# Side-chain swaps in a minibinder against a LytTR domain

The target is an HTH LytTR-type domain-containing protein from Lactobacillus.

Target sequence: MKFHLLITPHEEEKVTAQLHQESTFSNDLKEFVLSQGNSNKLIAYDDNDLVQISFENIAFITIISEKLYLITKENKKYLLKERLYQIAQKLPDYFWKINKSSIVNRHEIERFNVISGTGVNVIMKNGISDYVSRRCFSQIRKELES

Starting binder: DDNPGPMTLEEGMAMAEFVSVVLGFSERQTRELKDFVYENRNEPDLEELMIKFIQGLIAENEAAQ

Predicted starting complex, target first:
């Protein structure tokens, strides 16, 4: 079996295998390749169907009725089967924890409002809104500086 | 969130800095807001006082358009 490595830094990464037939080797290779490059996605569930959602498509993550949900730019809602803190550890720094229950994608923020009795609120491009807790102001300010 | 106690000076300054950046307050407006936080740092309703002051700055900006 011959091995060729082609480095193309400006093209989408791909792996191509040229084999005579499907085998345990081809299946093991497929599993190894597919286990790579998924660091930019979360595993979520549509009912019981496993789906993978890219970070760029995530607008909002929040607890609703004691369950954690991922909400997309298109307002699609998927169940997350992990705790909020575990999800936060997987997310890049442009995801901001805004209160005890919620994480937002900074890139999907439309604006902030300041409302008497409620405080500072974030308005997402997809129409979702939530409050920013006082404990989160310092951390988000630090993220704005980076 | 669930922070029911009075806002501290440190929390008030963090809120003032955050709000000034995200609402695009001028250097004058930012300074006035921070001065307001310091002058009212011992008020039990500091957060609501800040909200009303911030709403005044927002109204100032809307009137200038």

All structures and effects on binding described here are computed predictions, not measurements.

## 1. M15->F + V19->A

In the binder's first helix, M15 rests against target F137, while V19 grazes target V120. The mutant is a predicted gain, and both swaps are kept. A19 makes no steady contact, but F15 reaches both V120 and F137, and binder F18 now meets V120 too. An aromatic ring probably covers this hydrophobic patch well, perhaps helped by a smaller neighbour.

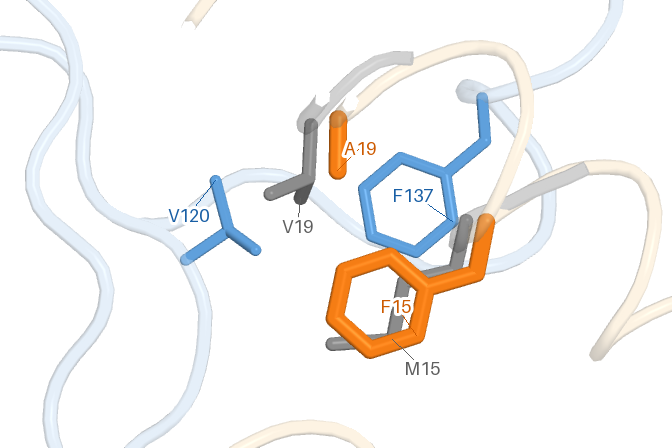
M15->F + V19->A beside target V120 and F137, with old side chains gray, new ones orange and target residues blue. Dashes in these pictures mark polar contacts in a single prediction; the discussion ignores those that don't recur across predictions.

## 2. I51->Y + Q55->Y

On the binder's third helix, I51 lies against target V114 and S116, and Q55 hydrogen-bonds to the V114 backbone. Predicted affinity decreases sharply, with no reliable binding geometry. Two tyrosines may be too bulky so near the target's main chain.

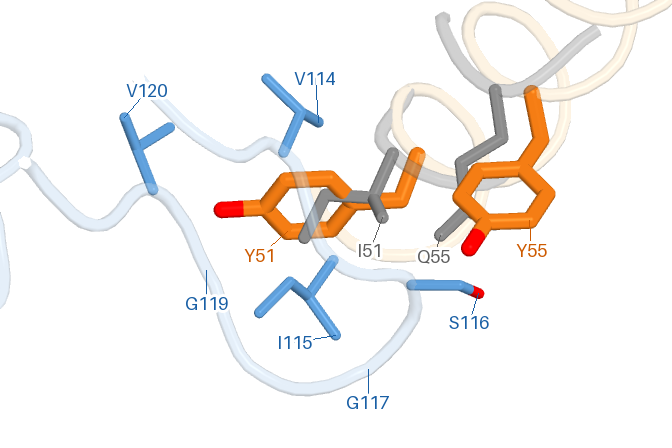
I51->Y + Q55->Y near target V114, I115 and S116.

## 3. E11->W + E48->L + I51->L

Binder E11 forms a salt bridge with target R134. E48 hydrogen-bonds to target S116 and the G117 backbone, and I51 touches V114 and S116. The mutant scores far below the best design so far and cannot be placed with confidence. Replacing both glutamates with hydrophobic residues plausibly leaves polar target groups without partners.

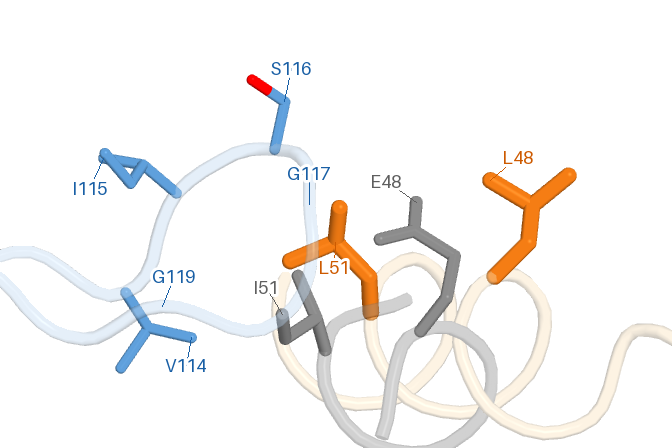
I51->L + E48->L along target V114 to G117.

## 4. P6->L + A14->L + E48->F

Binder P6, in the N-terminal loop, brushes target R134, and A14 brushes F137 and S138. E48 bonds to the target's S116 and G117. The result is a large predicted loss. The leucines make only glancing contact, F48 finds no steady partner, and E11 no longer lies against R134. New contacts from binder F18 to target V132 and from I58 to V114 apparently cannot compensate.

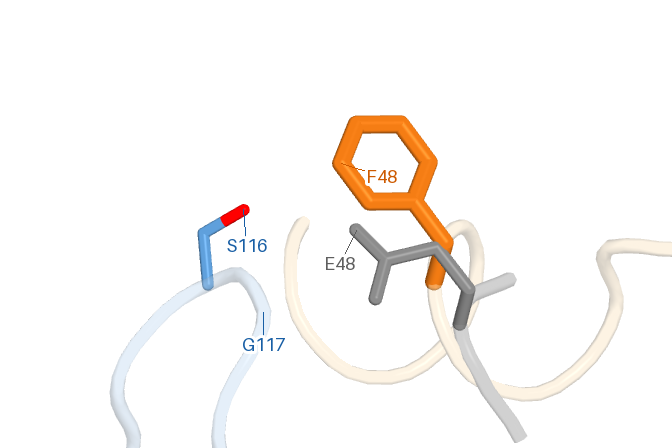
E48->F beside target S116 and G117.

## 5. F15->L + F18->P

Binder F15 covers target V120 and F137, while F18 nestles among F112, V120, F137 and I140. This pair is predicted to be very harmful, leaving the docking uncertain. Both rings vanish from the hydrophobic centre, and proline probably distorts the first helix as well.

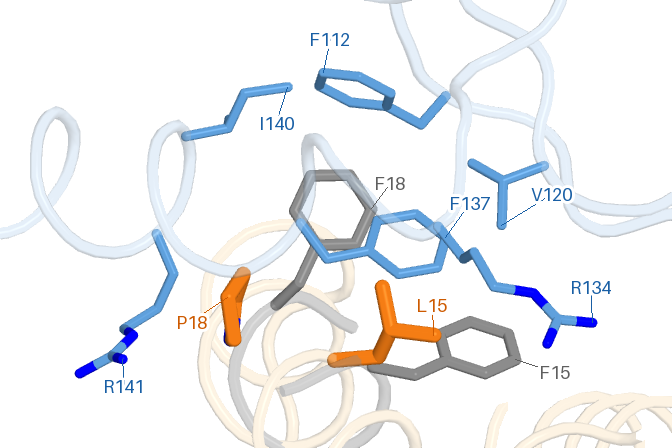
F18->P + F15->L overlaid on the earlier design's pose, near target F112, V120, F137 and I140.

## 6. L9->F + E47->Q

Binder L9 has no steady contact with the target, and E47 is salt-bridged to target R134. The mutant ranks higher and becomes the best design so far. F9 stays off the interface, while Q47 hydrogen-bonds to R134, so a charge appears unnecessary here. Binder F18 and V22 gain contact with target V114, and F18 with R141, although E48 lets go of S116 and G117. Either swap could lie behind the gain.

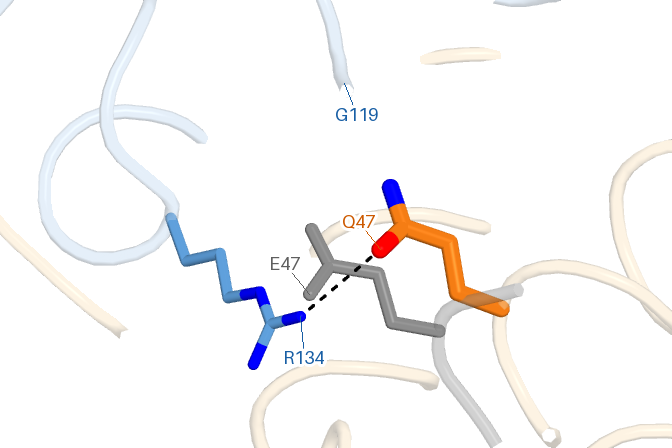
E47->Q near target G119 and R134.

## 7. L23->Y + I51->V

Binder L23 touches target V114, and I51 now sits against I115. Predicted affinity decreases steeply. Yet Y23 keeps the V114 contact and adds a hydrogen bond to its backbone, and V51 still meets I115. These contacts do not explain the loss.

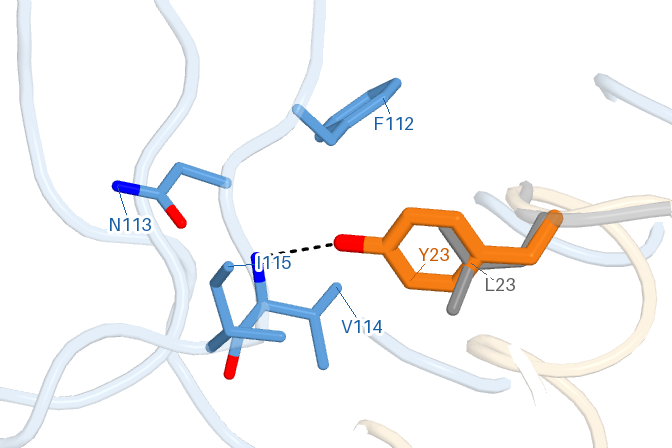
L23->Y beside target F112, N113 and V114.

## 8. D2->E + P6->E + F18->M

Binder D2 contacts target Y131, hydrogen-bonds to S133 and pairs with R135, while P6 skims R134. F18 is surrounded by target F112, V114, V120, F137, I140 and R141. The mutant ranks far lower, with no dependable pose. Flexible methionine may fill the pocket less well than a flat ring, though the loop swaps could also contribute.

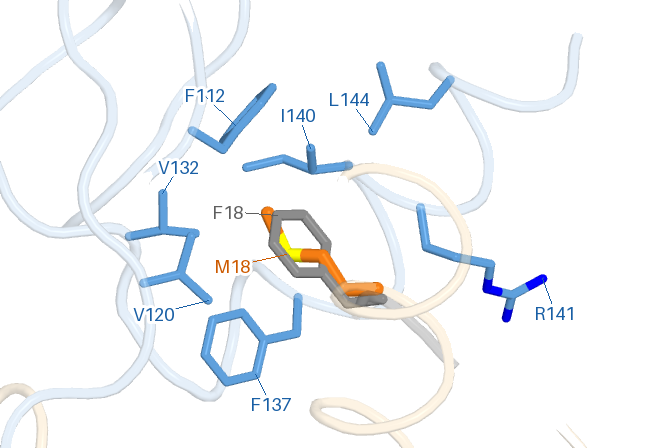
F18->M among target F112, V120, F137 and I140.

## 9. F15->V + F18->L

Binder F15 and F18 share target V120 and F137, with F18 also reaching F112 and I140, among others. A heavy predicted loss follows, and the model cannot settle on a complex. Both replacements are hydrophobic, which suggests that size and shape matter as well.

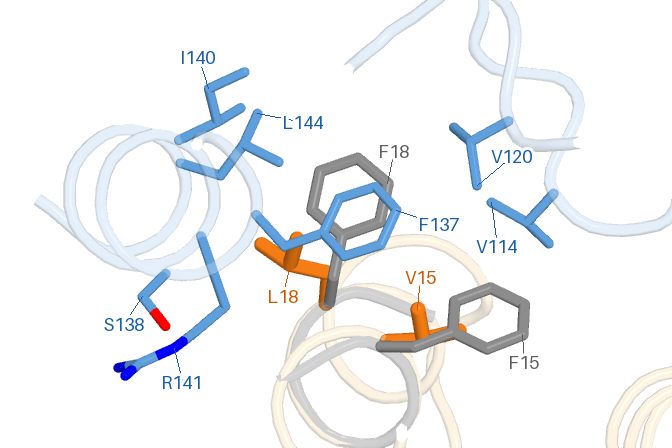
F18->L + F15->V overlaid on the earlier design's pose, near target V120, F137 and I140.

## 10. M50->Q + I51->V

Binder M50 makes no lasting target contact, and I51 leans on target I115. The mutant scores below the best design so far. V51 touches both V114 and I115, and E48 recovers its hydrogen bonds, but F18 loses target V114 and R141, and D1 loses K100. Q50 stays off the interface, so any harm from it may come through the binder's own packing.

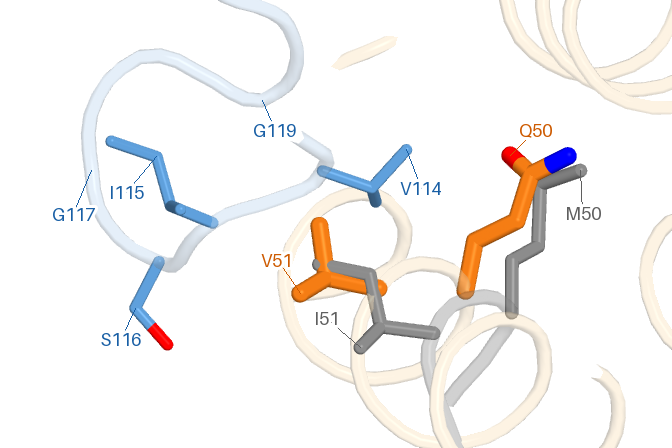
I51->V + M50->Q near target V114, I115 and S116.

## 11. P4->K + G24->K + I51->V

Binder P4 and G24 lie in loops without steady target contacts, and I51 touches target I115. Predicted affinity increases, and all three swaps are carried forward. V51 meets V114 and I115, K4 grazes R134, and K24 has no partner. Binder D2 and N3 gain hydrogen bonds to the backbones of target K100 and R134, respectively, while F18 and V22 slip off V114. Removing proline may let the N-terminal loop settle. Since I51->V also occurs in two losing mutants, its companions seem to matter.

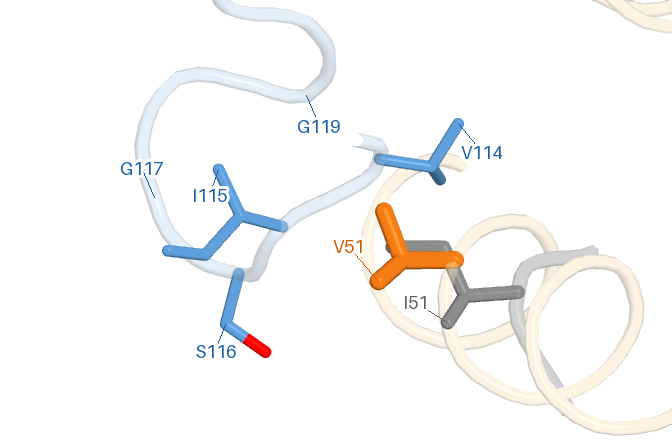
I51->V beside target V114 and I115.

## 12. Q47->D + V51->H + I54->M

Binder Q47 hydrogen-bonds to target R134 and the G117 backbone, while V51 and I54 both touch V114. The mutant is predicted to be strongly harmful and has no trustworthy pose. Aspartate is shorter and lacks glutamine's donor group, and histidine may fit poorly against V114 and I115.

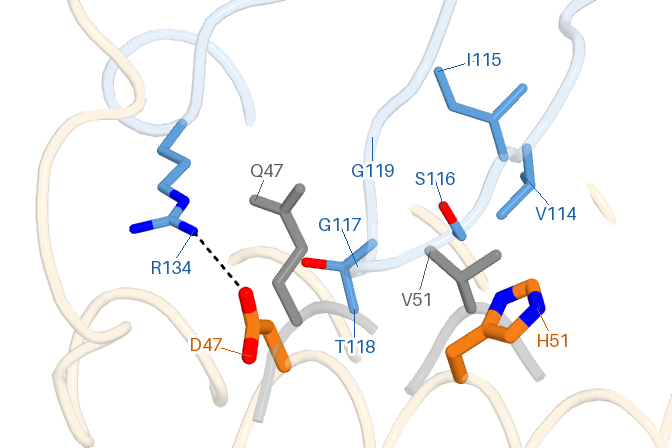
Q47->D + V51->H near target V114, I115, G117 and R134.

## 13. E11->D + F18->Y

Binder E11 pairs with target R134, and F18 occupies the pocket lined by F112, V120, F137 and I140. Conservative as the swaps are, the mutant ranks much lower and its placement is uncertain. Aspartate may fall short of the arginine, or tyrosine may bury a hydroxyl among nonpolar side chains.

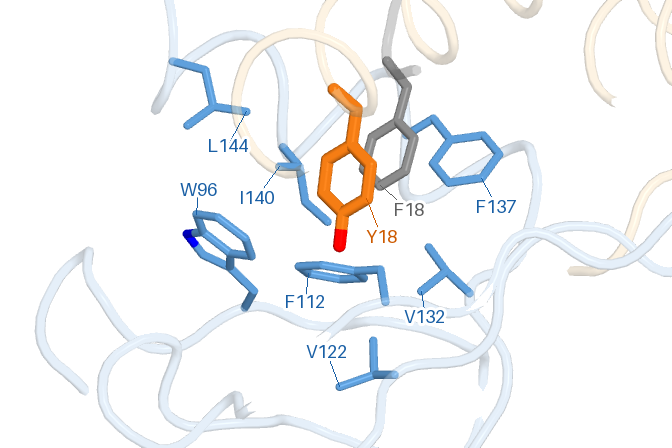
F18->Y among target F112, F137 and I140.

## 14. K4->P + M50->Q

Binder K4 lightly touches target R134, and M50 has no steady target partner. The predicted loss is large. Neither new residue holds a contact, and binder N3 loses its bond to the R134 backbone. This fits the idea that proline constrains the loop, but M50->Q, also present in mutant 10, may share the blame.

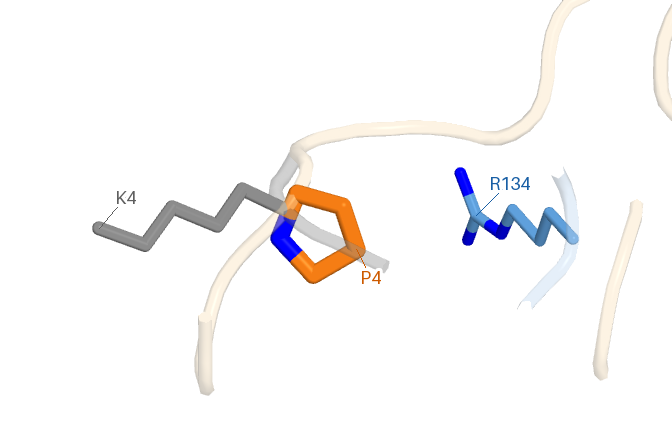
K4->P near target R134.

## 15. A14->G + V21->L + E48->W

Binder A14 skims target F137 and S138, V21 rests on R141, L144 and E145, and E48 bonds to S116 and G117. The mutant scores far below the best design so far, without a credible docking. Glycine may weaken the first helix, leucine may crowd the target's helix, and tryptophan cannot reproduce the carboxylate's bonds.

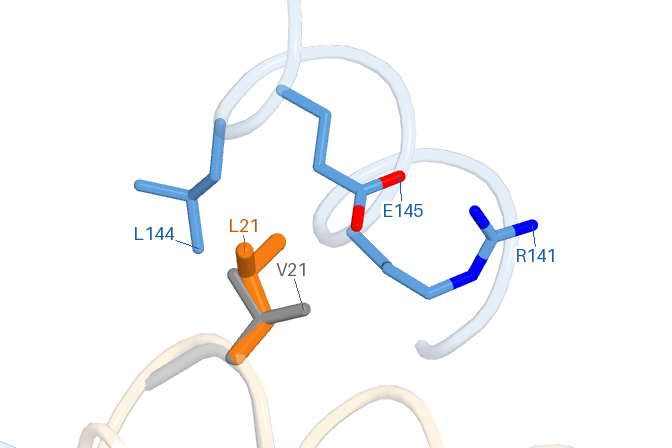
V21->L overlaid on the earlier design's pose, beside target R141, L144 and E145.

## 16. M7->D + V22->L + I58->W

Binder M7 lies along target R134, V22 touches F112, and I58 has no steady contact. Predicted affinity decreases greatly, and the binder's position is unresolved. Aspartate could in principle pair with arginine, but would give up methionine's nonpolar packing. The two larger side chains may also disturb the fit.

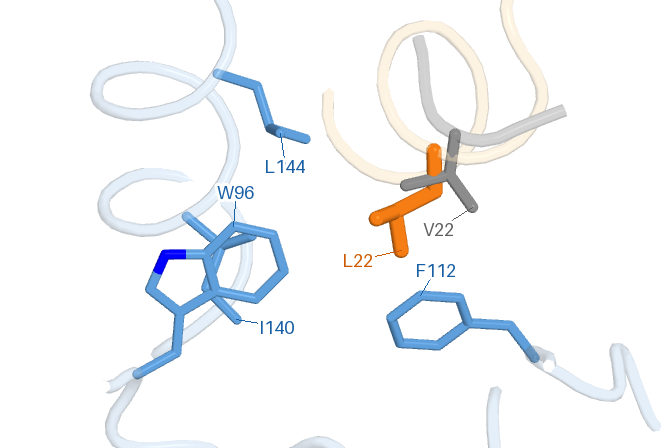
V22->L near target F112, I140 and L144.

## 17. K4->A + L23->Y + N40->H

Binder K4 brushes target R134, L23 brushes V114, and N40, in the second helix, makes no steady contact. The combination is predicted to be helpful and is kept. A4 still grazes R134, H40 stays off the interface, and F15 loses a contact with target G119. Y23 lies against V114 and hydrogen-bonds to the F112 backbone, a plausible source of the gain. In mutant 7 it bonded to V114 instead, so its value seems to depend on context.

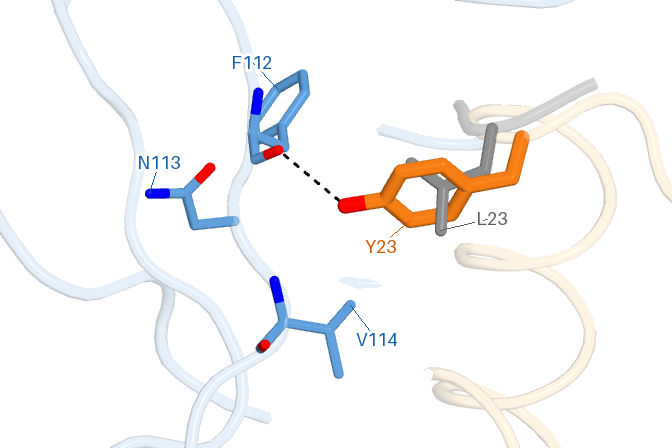
L23->Y beside target F112, N113 and V114.

## 18. D2->R + F15->D + Q47->M

Binder D2 hydrogen-bonds to target Y131 and the K100 backbone, F15 covers V120 and F137, and Q47 bonds to G117 and R134. The mutant ranks far lower, with no convincing complex. Each swap is a likely mismatch: arginine approaches a lysine, aspartate faces a hydrophobic patch, and methionine gives up the amide's hydrogen bonds.

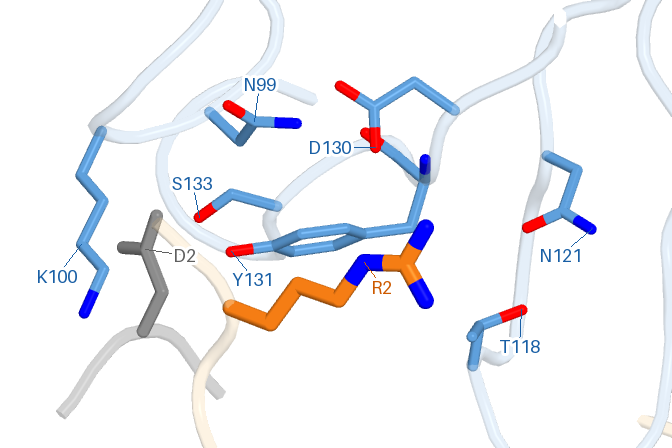
D2->R overlaid on the earlier design's pose, near target K100, Y131 and S133.

## 19. A4->G + F15->I + V22->F

Binder A4 grazes target R134, F15 sits on V120 and F137, and V22 meets F112. This is predicted to be very harmful, and no reliable pose emerges. Isoleucine probably covers less of the patch than phenylalanine, while a ring at 22 may crowd F112.

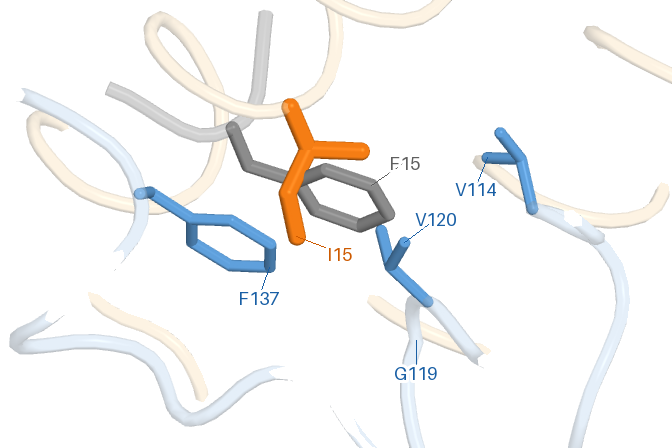
F15->I beside target V120 and F137.

## 20. What the target wants from a binder

Mutant 17 is the best design overall. It has a confidently modelled interface and ranks far above the start, carrying P4->A + L9->F + M15->F + V19->A + L23->Y + G24->K + N40->H + E47->Q + I51->V.

Final binder: DDNAGPMTFEEGMAFAEFASVVYKFSERQTRELKDFVYEHRNEPDLQELMVKFIQGLIAENEAAQ

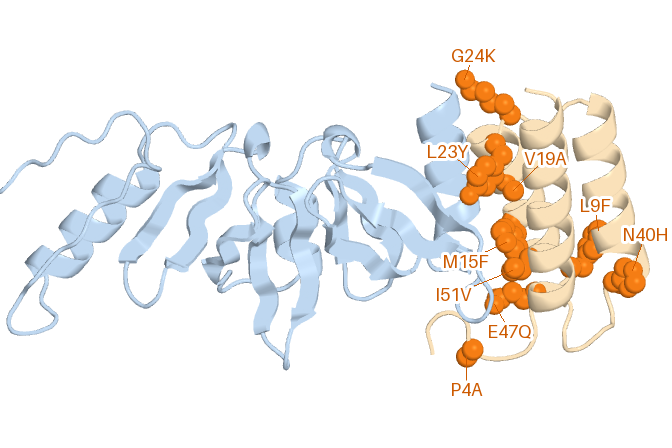
The final complex, with the target pale blue, the binder pale orange and side chains that differ from the start as orange spheres.

Because swaps were always combined, individual preferences remain inferences. The predictions favor phenylalanines at binder positions 15 and 18, covering target F112, V120, F137 and I140, with compact valines at 21 and 22 beside them. Target V114 suits nonpolar contact from V51 and I54, and the nearby backbone offers hydrogen bonds to Q55 and, in the right context, Y23.

Around this centre, the predictions favor polar partners: binder E11 and Q47 for target R134, E17 for R141, and E48 for S116 and G117. The N-terminal loop adds bonds through D2, N3 and G5, apparently best without proline at 4.

The predictions argue against replacing either central phenylalanine, enlarging positions 21 or 22, putting rings at 51, making 48 hydrophobic, or introducing glutamine at 50. Every mutant containing such a swap ranks lower.